# Binding a DUF1499 protein with a helical minibinder

A tyrosine lies on a strand of this binding site, offering both an aromatic ring and a hydroxyl group among many charged neighbours. The target is a DUF1499 domain-containing protein from Hydrogenibacillus, and the binder has 69 residues.

Target sequence: MTERAVPGPGYWLSRLVLGREESRDDAPYPALRTRYYREPKRRTFEAAKVLVEAGVFGLRPVHVDGERGEIVALRRTRWGTIDVTLTVYALQPFESAVDMLTARRGALGDFGAGYRLIAAMFRALDGRLRPAEPLR

Starting binder: MNFKYLIEEFKIELDKFIKEVSEIIKKYGGSEEGAAKLAEAVLLHKERLKRLVRIFKRSVKKAEKEAEQ

Folding the sequences together gives this model.
Amino acid sequence: MTERAVPGPGYWLSRLVLGREESRDDAPYPALRTRYYREPKRRTFEAAKVLVEAGVFGLRPVHVDGERGEIVALRRTRWGTIDVTLTVYALQPFESAVDMLTARRGALGDFGAGYRLIAAMFRALDGRLRPAEPLR
Amino acid sequence: MNFKYLIEEFKIELDKFIKEVSEIIKKYGGSEEGAAKLAEAVLLHKERLKRLVRIFKRSVKKAEKEAEQ
């Protein structure tokens, strides 16, 4: 797997037709990799909930499920509506994980909005929570 | 690695899905609207399970790495 700090032109061109973006452990870009924190699920979830409910990045909550650790939100832009799902998992008593999924409504791509939104939310969470050590 | 917490996450998802399906059937029965809502609930459940499986796979890899000599 090739690791790059930022996506190249080919990635950005693909965003003209690709409307869905997600975080995952094996994402090629660090900004899109699953976040792991030395925090219990409850604390990680509350940090994410506070940000979404405060309306950061234009997010508005649609559904908040603390038991599942799931926040469903939307972001209305002049380029369309983006559906957002943020999920927190309990891994250990003091270790939790966060993944995000974005999907722009409509036939066209997200024009890079998914990448930017995930990266921005993860930066905000990284500033509020203690990171867990990565596997490597 | 203790998998107890991940097993609990799967249990939470299954329990909530069953409750959501039960509520849809009680409210809408076999109507066209009920069928559409059930289909949506099943699709969401599938996506949630996919994410749980990805996290589980990561946890297995982590446990294997910790066991290496």
């Amino acid at each position: 797997m090739t690791e790059r700090a930022v996506p190249g032109p080919g990635y950005w061109l693909s965003r003209l037709v690709l409307g869905r973006e997600e975080s995952r452990d094996d994402a090629p870009y660090p900004a899109l990799r699953t976040r792991y924190y030395r925090e219990p699920k409850r604390r990680t979830f509350e940090a994410a909930k506070v940000l979404v409910e405060a309306g950061v990045f234009g997010l508005r909550p649609v559904h908040v499920d603390g038991e599942r650790g799931e926040i469903v939100a939307l972001r209305r832009t002049r380029w369309g509506t983006i559906d957002v799902t943020l999920t927190v998992y309990a891994l250990q008593p003091f270790e939790s994980a966060v993944d995000m999924l974005t999907a722009r409504r409509g036939a066209l791509g997200d024009f890079g909005a998914g990448y930017r939104l995930i990266a921005a939310m993860f930066r905000a969470l990284d500033g509020r929570l203690r990171p867990a050590e990565p596997l490597r | 690695m203790n998998f107890k917490y991940l097993i609990e996450e799967f249990k939470i998802e299954l329990d909530k899905f069953i409750k959501e399906v039960s509520e849809i059937i009680k409210k809408y029965g076999g109507s066209e609207e009920g069928a559409a809502k059930l289909a949506e609930a099943v699709l969401l459940h599938k996506e949630r399970l996919k994410r749980l499986v990805r996290i589980f796979k990561r946890s297995v890899k982590k446990a294997e790495k910790e066991a290496e000599q």

Every structure and binding outcome here is computed rather than measured.

That tyrosine, target Tyr89, initially meets Glu9 from the binder's first helix and Arg51, Leu52 and Ile55 from its second. Residues belong to the binder unless labelled as the target's. Each mutant is made from, and compared with, the parent, meaning the best design so far.

## Arg48Lys and Ile55Thr

Lysine in place of Arg48, with threonine in place of Ile55, is predicted to hurt binding severely. In the parent, Arg48 lies against target Arg68 and forms a salt bridge with target Glu70, while Ile55 rests on target Tyr89. The mutant cannot be placed reliably. Losing either arginine's flat charged group or isoleucine's nonpolar bulk could be responsible.

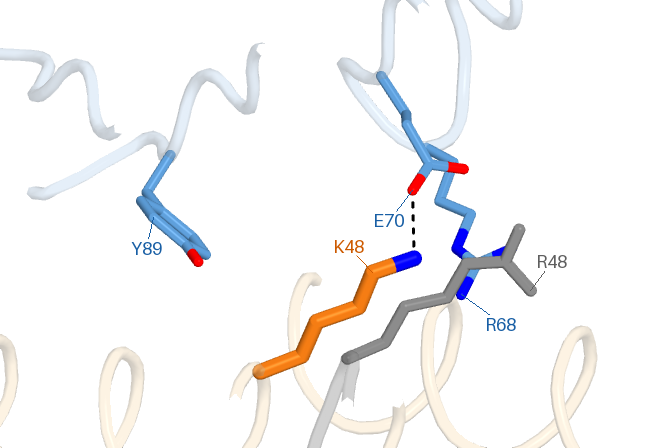
Lysine in place of Arg48 near target Arg68, Glu70 and Tyr89, with the old side chain gray, the new one orange and target residues blue. In every panel, a dashed line is a polar contact in that particular model; the discussion ignores those that don't recur across predictions.

## Glu9Gly and Leu52Ser

Given glycine in place of Glu9 and serine in place of Leu52, predicted binding drops steeply. Glu9 pairs with target Lys41 and hydrogen-bonds to the backbone of target Ala90, and both original residues touch target Tyr89. No dependable complex emerges. The small replacements probably cannot supply these contacts, and glycine may also loosen the helix.

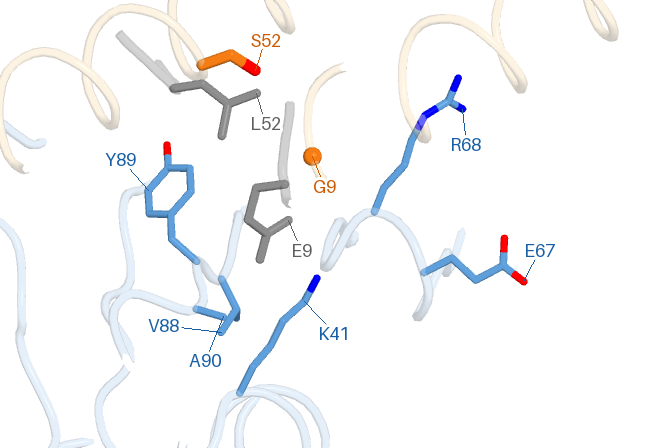
Glycine in place of Glu9 and serine in place of Leu52, with target Lys41, Tyr89 and Ala90.

## Ala41Leu and Val53Thr

With leucine in place of Ala41 and threonine in place of Val53, modelled binding improves over the parent. Neither position contacts the target steadily, before or after, so contacts do not explain the gain. Both mutations are carried forward.

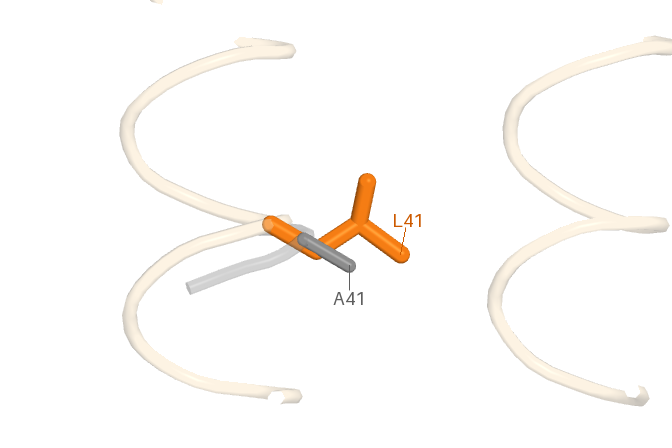
Leucine in place of Ala41, with no target residue near enough to draw.

## Arg58His and Glu64Leu

With histidine in place of Arg58 and leucine in place of Glu64, binding is expected to increase. His58 still touches target Asp25, Tyr36 and Leu135, but gives up arginine's salt bridge to the aspartate and hydrogen bond to the tyrosine. Position 64 makes no lasting contact either way, leaving the gain unexplained. This mutant becomes the parent.

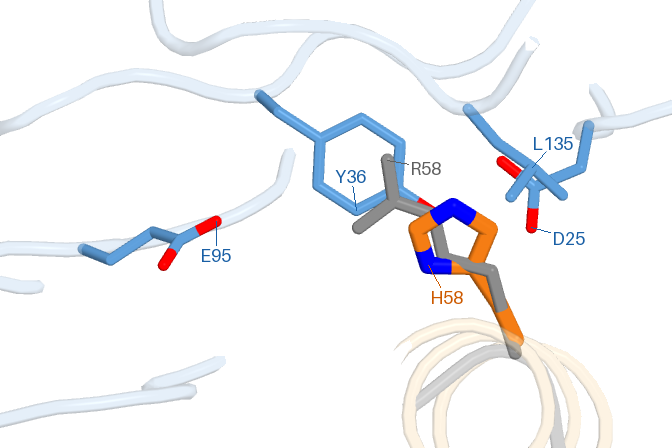
Histidine in place of Arg58, beside target Asp25, Tyr36 and Leu135.

## His58Arg and Lys61Arg

Arginine in place of both His58 and Lys61 leaves predicted affinity about as it is. Arg58 recovers the hydrogen bond to target Tyr36, while position 61 stays out of steady contact. Arginine seems to offer no clear advantage here, and the parent is retained.

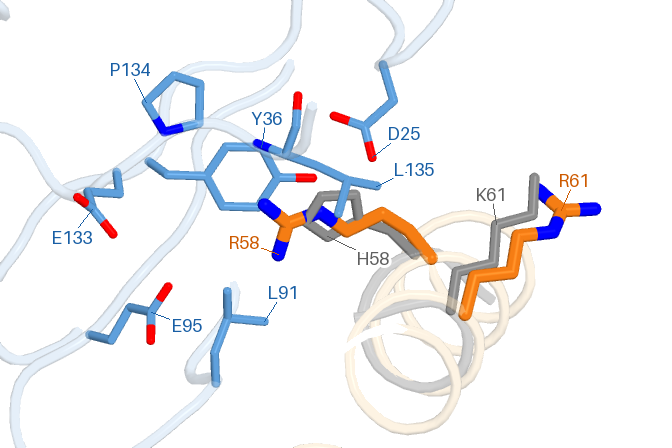
Arginine in place of His58 and Lys61, with target Asp25, Tyr36 and Leu135.

## Asn2Ile and Leu6Phe

Isoleucine in place of Asn2 and phenylalanine in place of Leu6 make a much weaker predicted binder. The backbone hydrogen bond between Asn2 and target Gln92 disappears, as does Leu6's contact with target Leu91. Neither replacement engages the target steadily, suggesting that fit matters more here than added hydrophobic bulk.

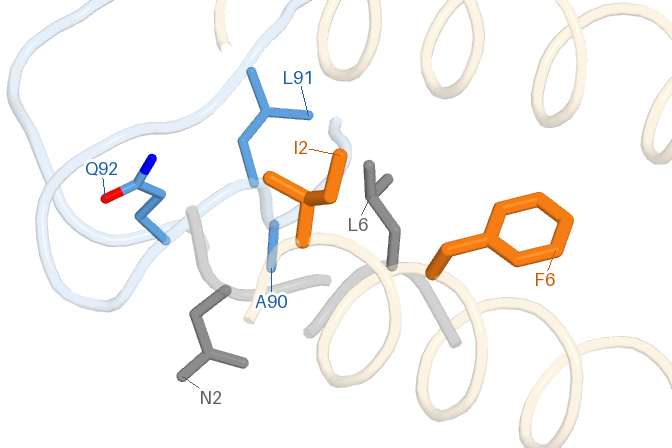
Isoleucine in place of Asn2 and phenylalanine in place of Leu6, with target Ala90, Leu91 and Gln92.

## Glu8Asn and Ser59His

Asparagine in place of Glu8, with histidine in place of Ser59, is predicted to help binding. Ser59 only grazes target Leu91, whereas His59 lies against target Tyr36 and hydrogen-bonds to it. Met1 also gains contact with target Leu91, and Arg54 with target Ser23 and Arg24. Since position 8 has no steady partner, histidine's longer, polar ring is the likelier cause, though it is not tested alone. Both mutations join the parent.

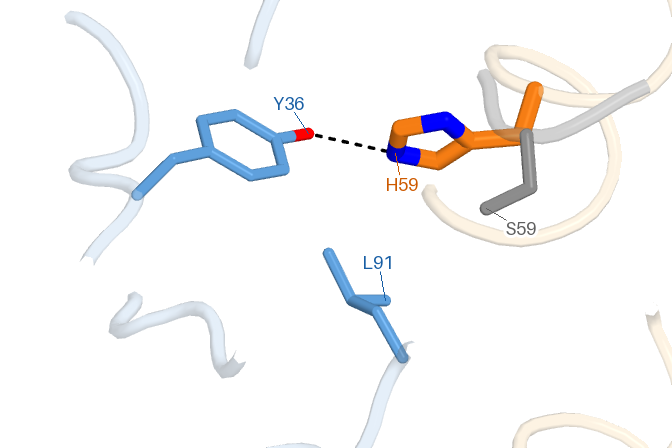
Histidine in place of Ser59, near target Tyr36 and Leu91.

## Glu47Ala and Arg54Leu

Given alanine in place of Glu47 and leucine in place of Arg54, computed binding falls sharply. The parent's Glu47 pairs with target Arg20 and its Arg54 with target Glu22. Nonpolar side chains can form neither salt bridge, which may be why no convincing bound arrangement appears.

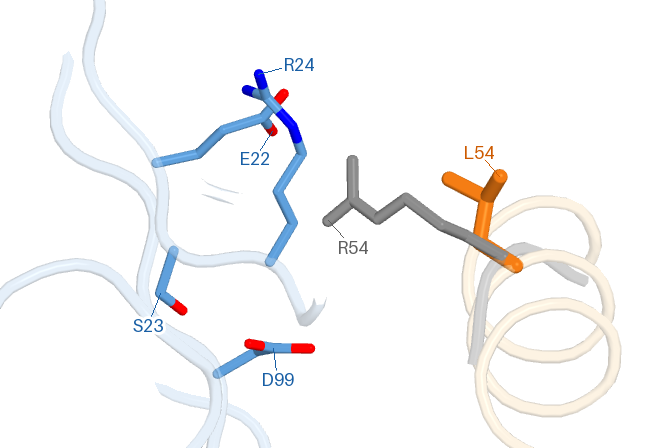
Leucine in place of Arg54, overlaid on the parent's pose near target Glu22, Ser23 and Arg24.

## Tyr5Met and Glu13Asp

With methionine in place of Tyr5 and aspartate in place of Glu13, modelled binding deteriorates greatly. Met5 keeps contact with target Gln92 and Pro93 but trades target Leu91 for Ala90. Asp13 retains the salt bridge to target Arg68. These modest shifts hardly explain the loss, although the missing ring or the shorter acid may fit less well.

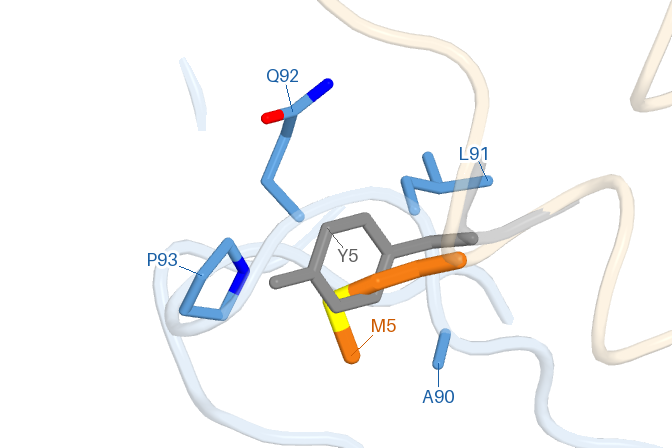
Methionine in place of Tyr5, beside target Ala90, Leu91, Gln92 and Pro93.

## Phe17Gln and Leu52Phe

With glutamine in place of Phe17 and phenylalanine in place of Leu52, binding is expected to decrease greatly. Position 17 still grazes target Arg68 and position 52 still meets target Tyr89, so the contacts give no clear cause. Either mutation might disturb packing between the binder's helices.

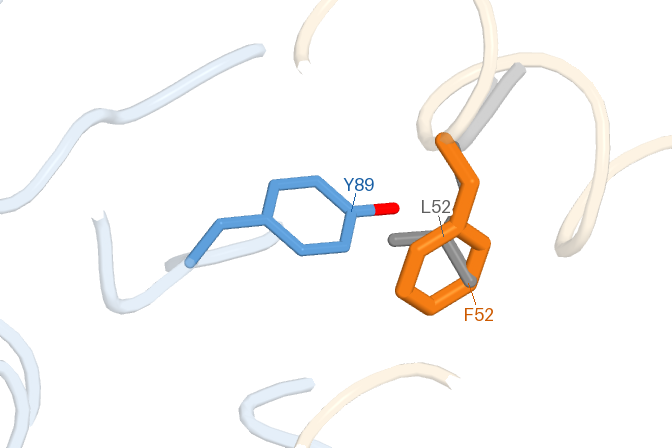
Phenylalanine in place of Leu52, beside target Tyr89.

## Leu6Val and Arg51Glu

Valine in place of Leu6, with glutamate in place of Arg51, greatly weakens predicted affinity. Val6 still reaches target Leu91, but position 51 loses its salt bridge to target Glu70 and meets target Tyr89 instead. The binder shifts, and His59 leaves target Tyr36. Putting an acid near another acid plausibly drives this rearrangement, though valine may contribute.

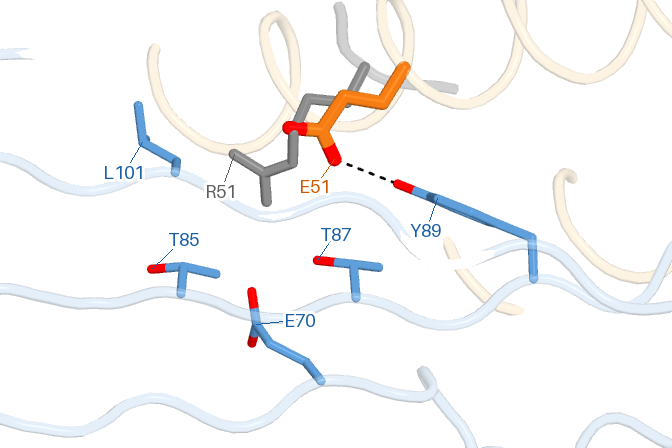
Glutamate in place of Arg51, near target Glu70, Thr87 and Tyr89.

## Glu47Gln and Arg54Gln

Glutamine in place of both Glu47 and Arg54 gives a weaker predicted binder. Neither glutamine holds a target contact, so the salt bridges to target Arg20 and Glu22 go, along with the hydrogen bond to the backbone of target Ser23. Polarity without charge appears insufficient for this pair.

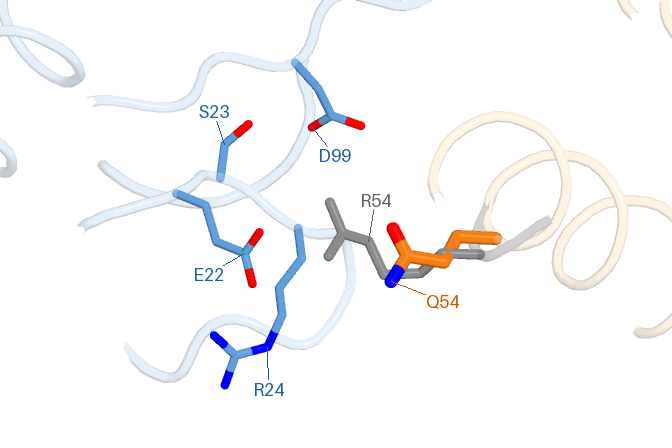
Glutamine in place of Arg54, near target Glu22, Ser23 and Arg24.

## Met1Val and Asn2His

Valine in place of Met1, with histidine in place of Asn2, is predicted to hurt binding. The shorter valine only brushes target Leu91, where methionine rests against it, and position 2 moves its backbone hydrogen bond from target Gln92 to target Leu91. Either change could loosen this end of the binder.

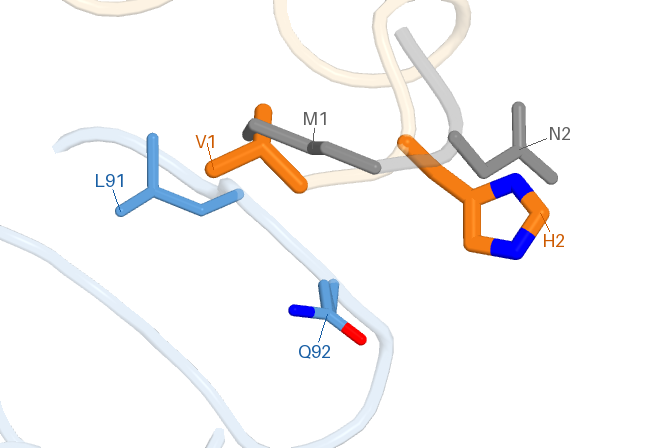
Valine in place of Met1 and histidine in place of Asn2, with target Leu91 and Gln92.

## Tyr5Met and Phe17Glu

Given methionine in place of Tyr5 and glutamate in place of Phe17, predicted binding drops steeply. Both positions keep their target neighbours, but Met1 and Leu6 lose target Leu91. Both mutants carrying Met5 fare badly, hinting that the aromatic ring matters, although neither isolates it.

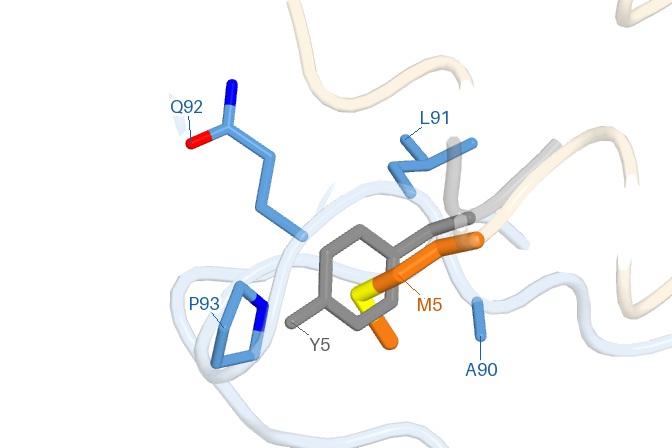
Methionine in place of Tyr5, with target Leu91, Gln92 and Pro93.

## Glu47Pro and Arg54Gln

With proline in place of Glu47 and glutamine in place of Arg54, modelled binding deteriorates severely. The partners of target Arg20 and Glu22 are removed, and the binder's placement becomes uncertain. The double glutamine mutant differs only at position 47 and suffers less, so proline's tendency to break helices probably adds to the damage.

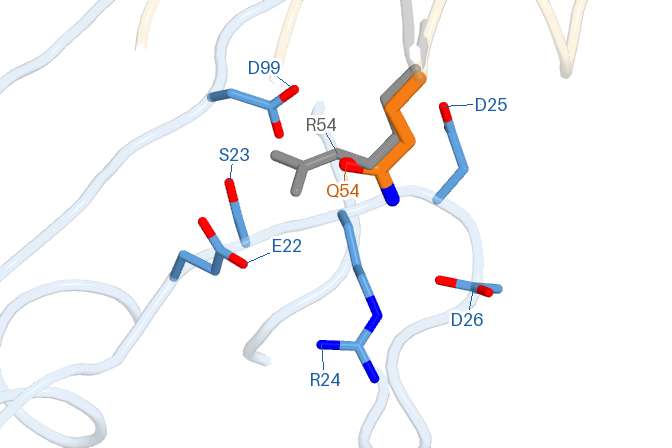
Glutamine in place of Arg54, overlaid on the parent's pose near target Glu22, Ser23 and Arg24.

## Glu13Asp and Leu52Asp

With aspartate in place of both Glu13 and Leu52, binding is expected to decrease sharply. No trustworthy complex is available to inspect. Asp13 shortens the partner of target Arg68, while Asp52 puts a charge where leucine covers target Tyr89. Burying that charge would probably be costly.

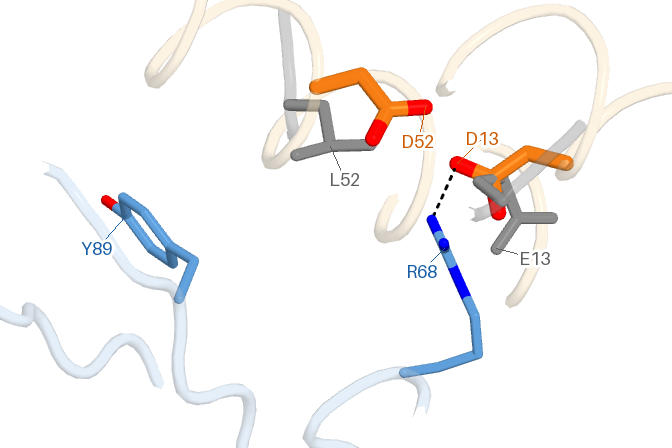
Aspartate in place of Glu13 and Leu52, with target Arg68 and Tyr89.

## Asn2Asp and His58Arg

Aspartate in place of Asn2, with arginine in place of His58, weakens predicted affinity. Asp2 keeps the backbone hydrogen bond to target Gln92 and Arg58 gains a salt bridge to target Asp25. However, hydrogen bonds from Arg54 to target Ser23 and from His59 to target Tyr36 vanish. Arg58 is tolerated in an earlier parent, so the cost may come from Asp2 or from having arginine beside His59.

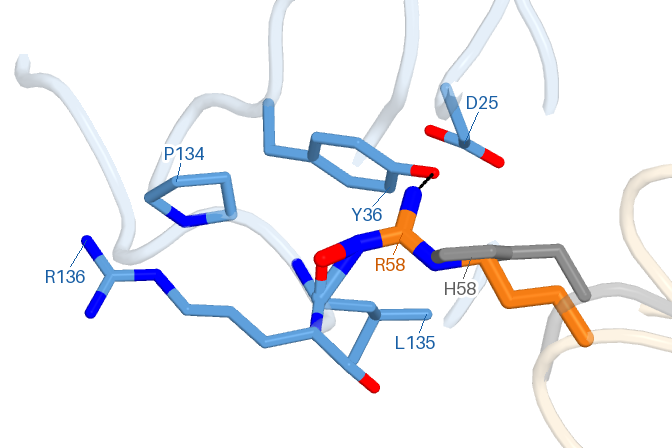
Arginine in place of His58, near target Asp25, Tyr36 and Leu135.

## Arg48Gln and Arg54Gln

Glutamine in place of both Arg48 and Arg54 makes a far weaker predicted binder. Positive charges facing target Glu70 and Glu22 are removed, and the mutant finds no reliable position. Gln54 also occurs in the milder mutant with Gln47, which suggests that Arg48 is harder to spare than Glu47.

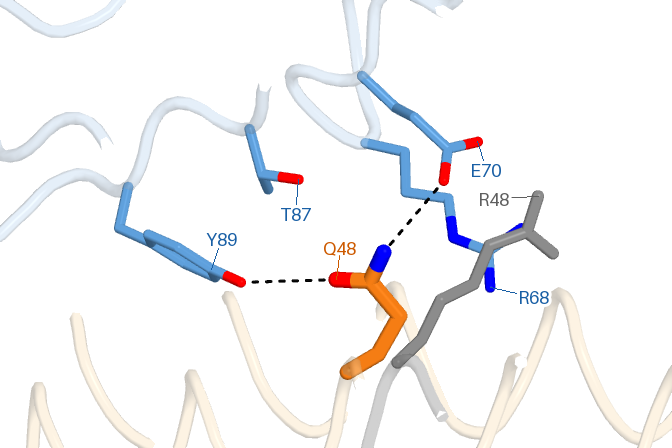
Glutamine in place of Arg48, near target Arg68, Glu70 and Tyr89.

## Glu13Lys and His58Arg

Lysine in place of Glu13, with arginine in place of His58, is predicted to hurt binding badly. Position 13 loses its salt bridge to target Arg68, and Arg51 loses its own to target Glu70. Arg58 pairs with target Asp25, but His59's hydrogen bond to target Tyr36 again disappears. Repulsion between Lys13 and target Arg68 is a likely contributor.

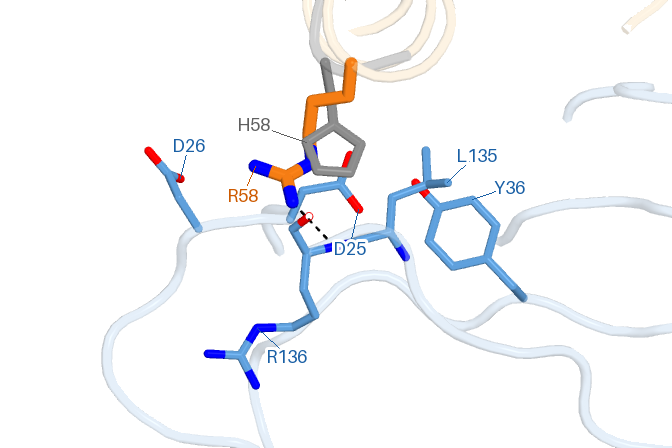
Arginine in place of His58, with target Asp25, Tyr36 and Leu135.

## The resulting design

The best design has asparagine in place of Glu8, leucine in place of Ala41 and Glu64, threonine in place of Val53, and histidine in place of Arg58 and Ser59. It is predicted to bind far better than the starting binder, and its interface is modelled with confidence.

Final binder: MNFKYLINEFKIELDKFIKEVSEIIKKYGGSEEGAAKLAELVLLHKERLKRLTRIFKHHVKKALKEAEQ

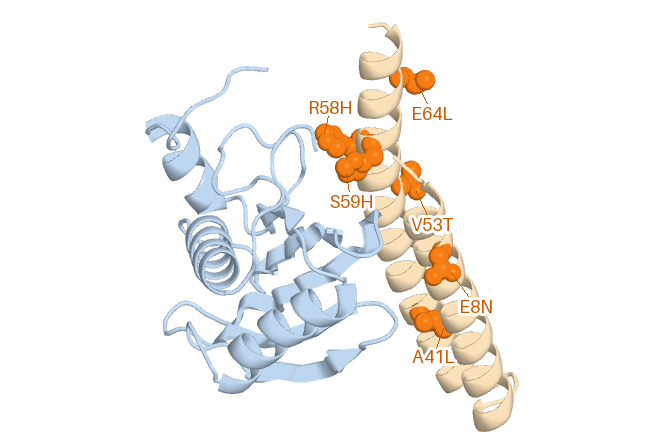
The whole final complex, with the target pale blue, the binder pale orange and side chains that differ from the start as orange spheres.

## What this target wants from a binder

The predictions favor aliphatic side chains, Leu52 and Ile55, against target Tyr89. Around target Leu91, Gln92 and Pro93, they favor nonpolar Met1 and Leu6, aromatic Tyr5 and a backbone hydrogen bond from Asn2. Histidines at 58 and 59 appear to suit target Asp25 and Tyr36.

Elsewhere they favor matched charges. Glu9 faces target Lys41, Glu13 and Glu20 face target Arg68, and Glu47 faces target Arg20. Lys16 meets target Asp65 and Glu67, Arg48 and Arg51 meet target Glu70, and Arg54 meets target Glu22. The roles of Lys16 and Glu20 rest on modelled contacts alone, and the other preferences are inferred from paired mutations.

The predictions argue against neutralizing or reversing the tested charges, making the nonpolar contacts polar or bulkier, and placing glycine or proline at helical interface positions. They also favor keeping Leu41 and Thr53 together, a pair that helps without any steady contact with the target.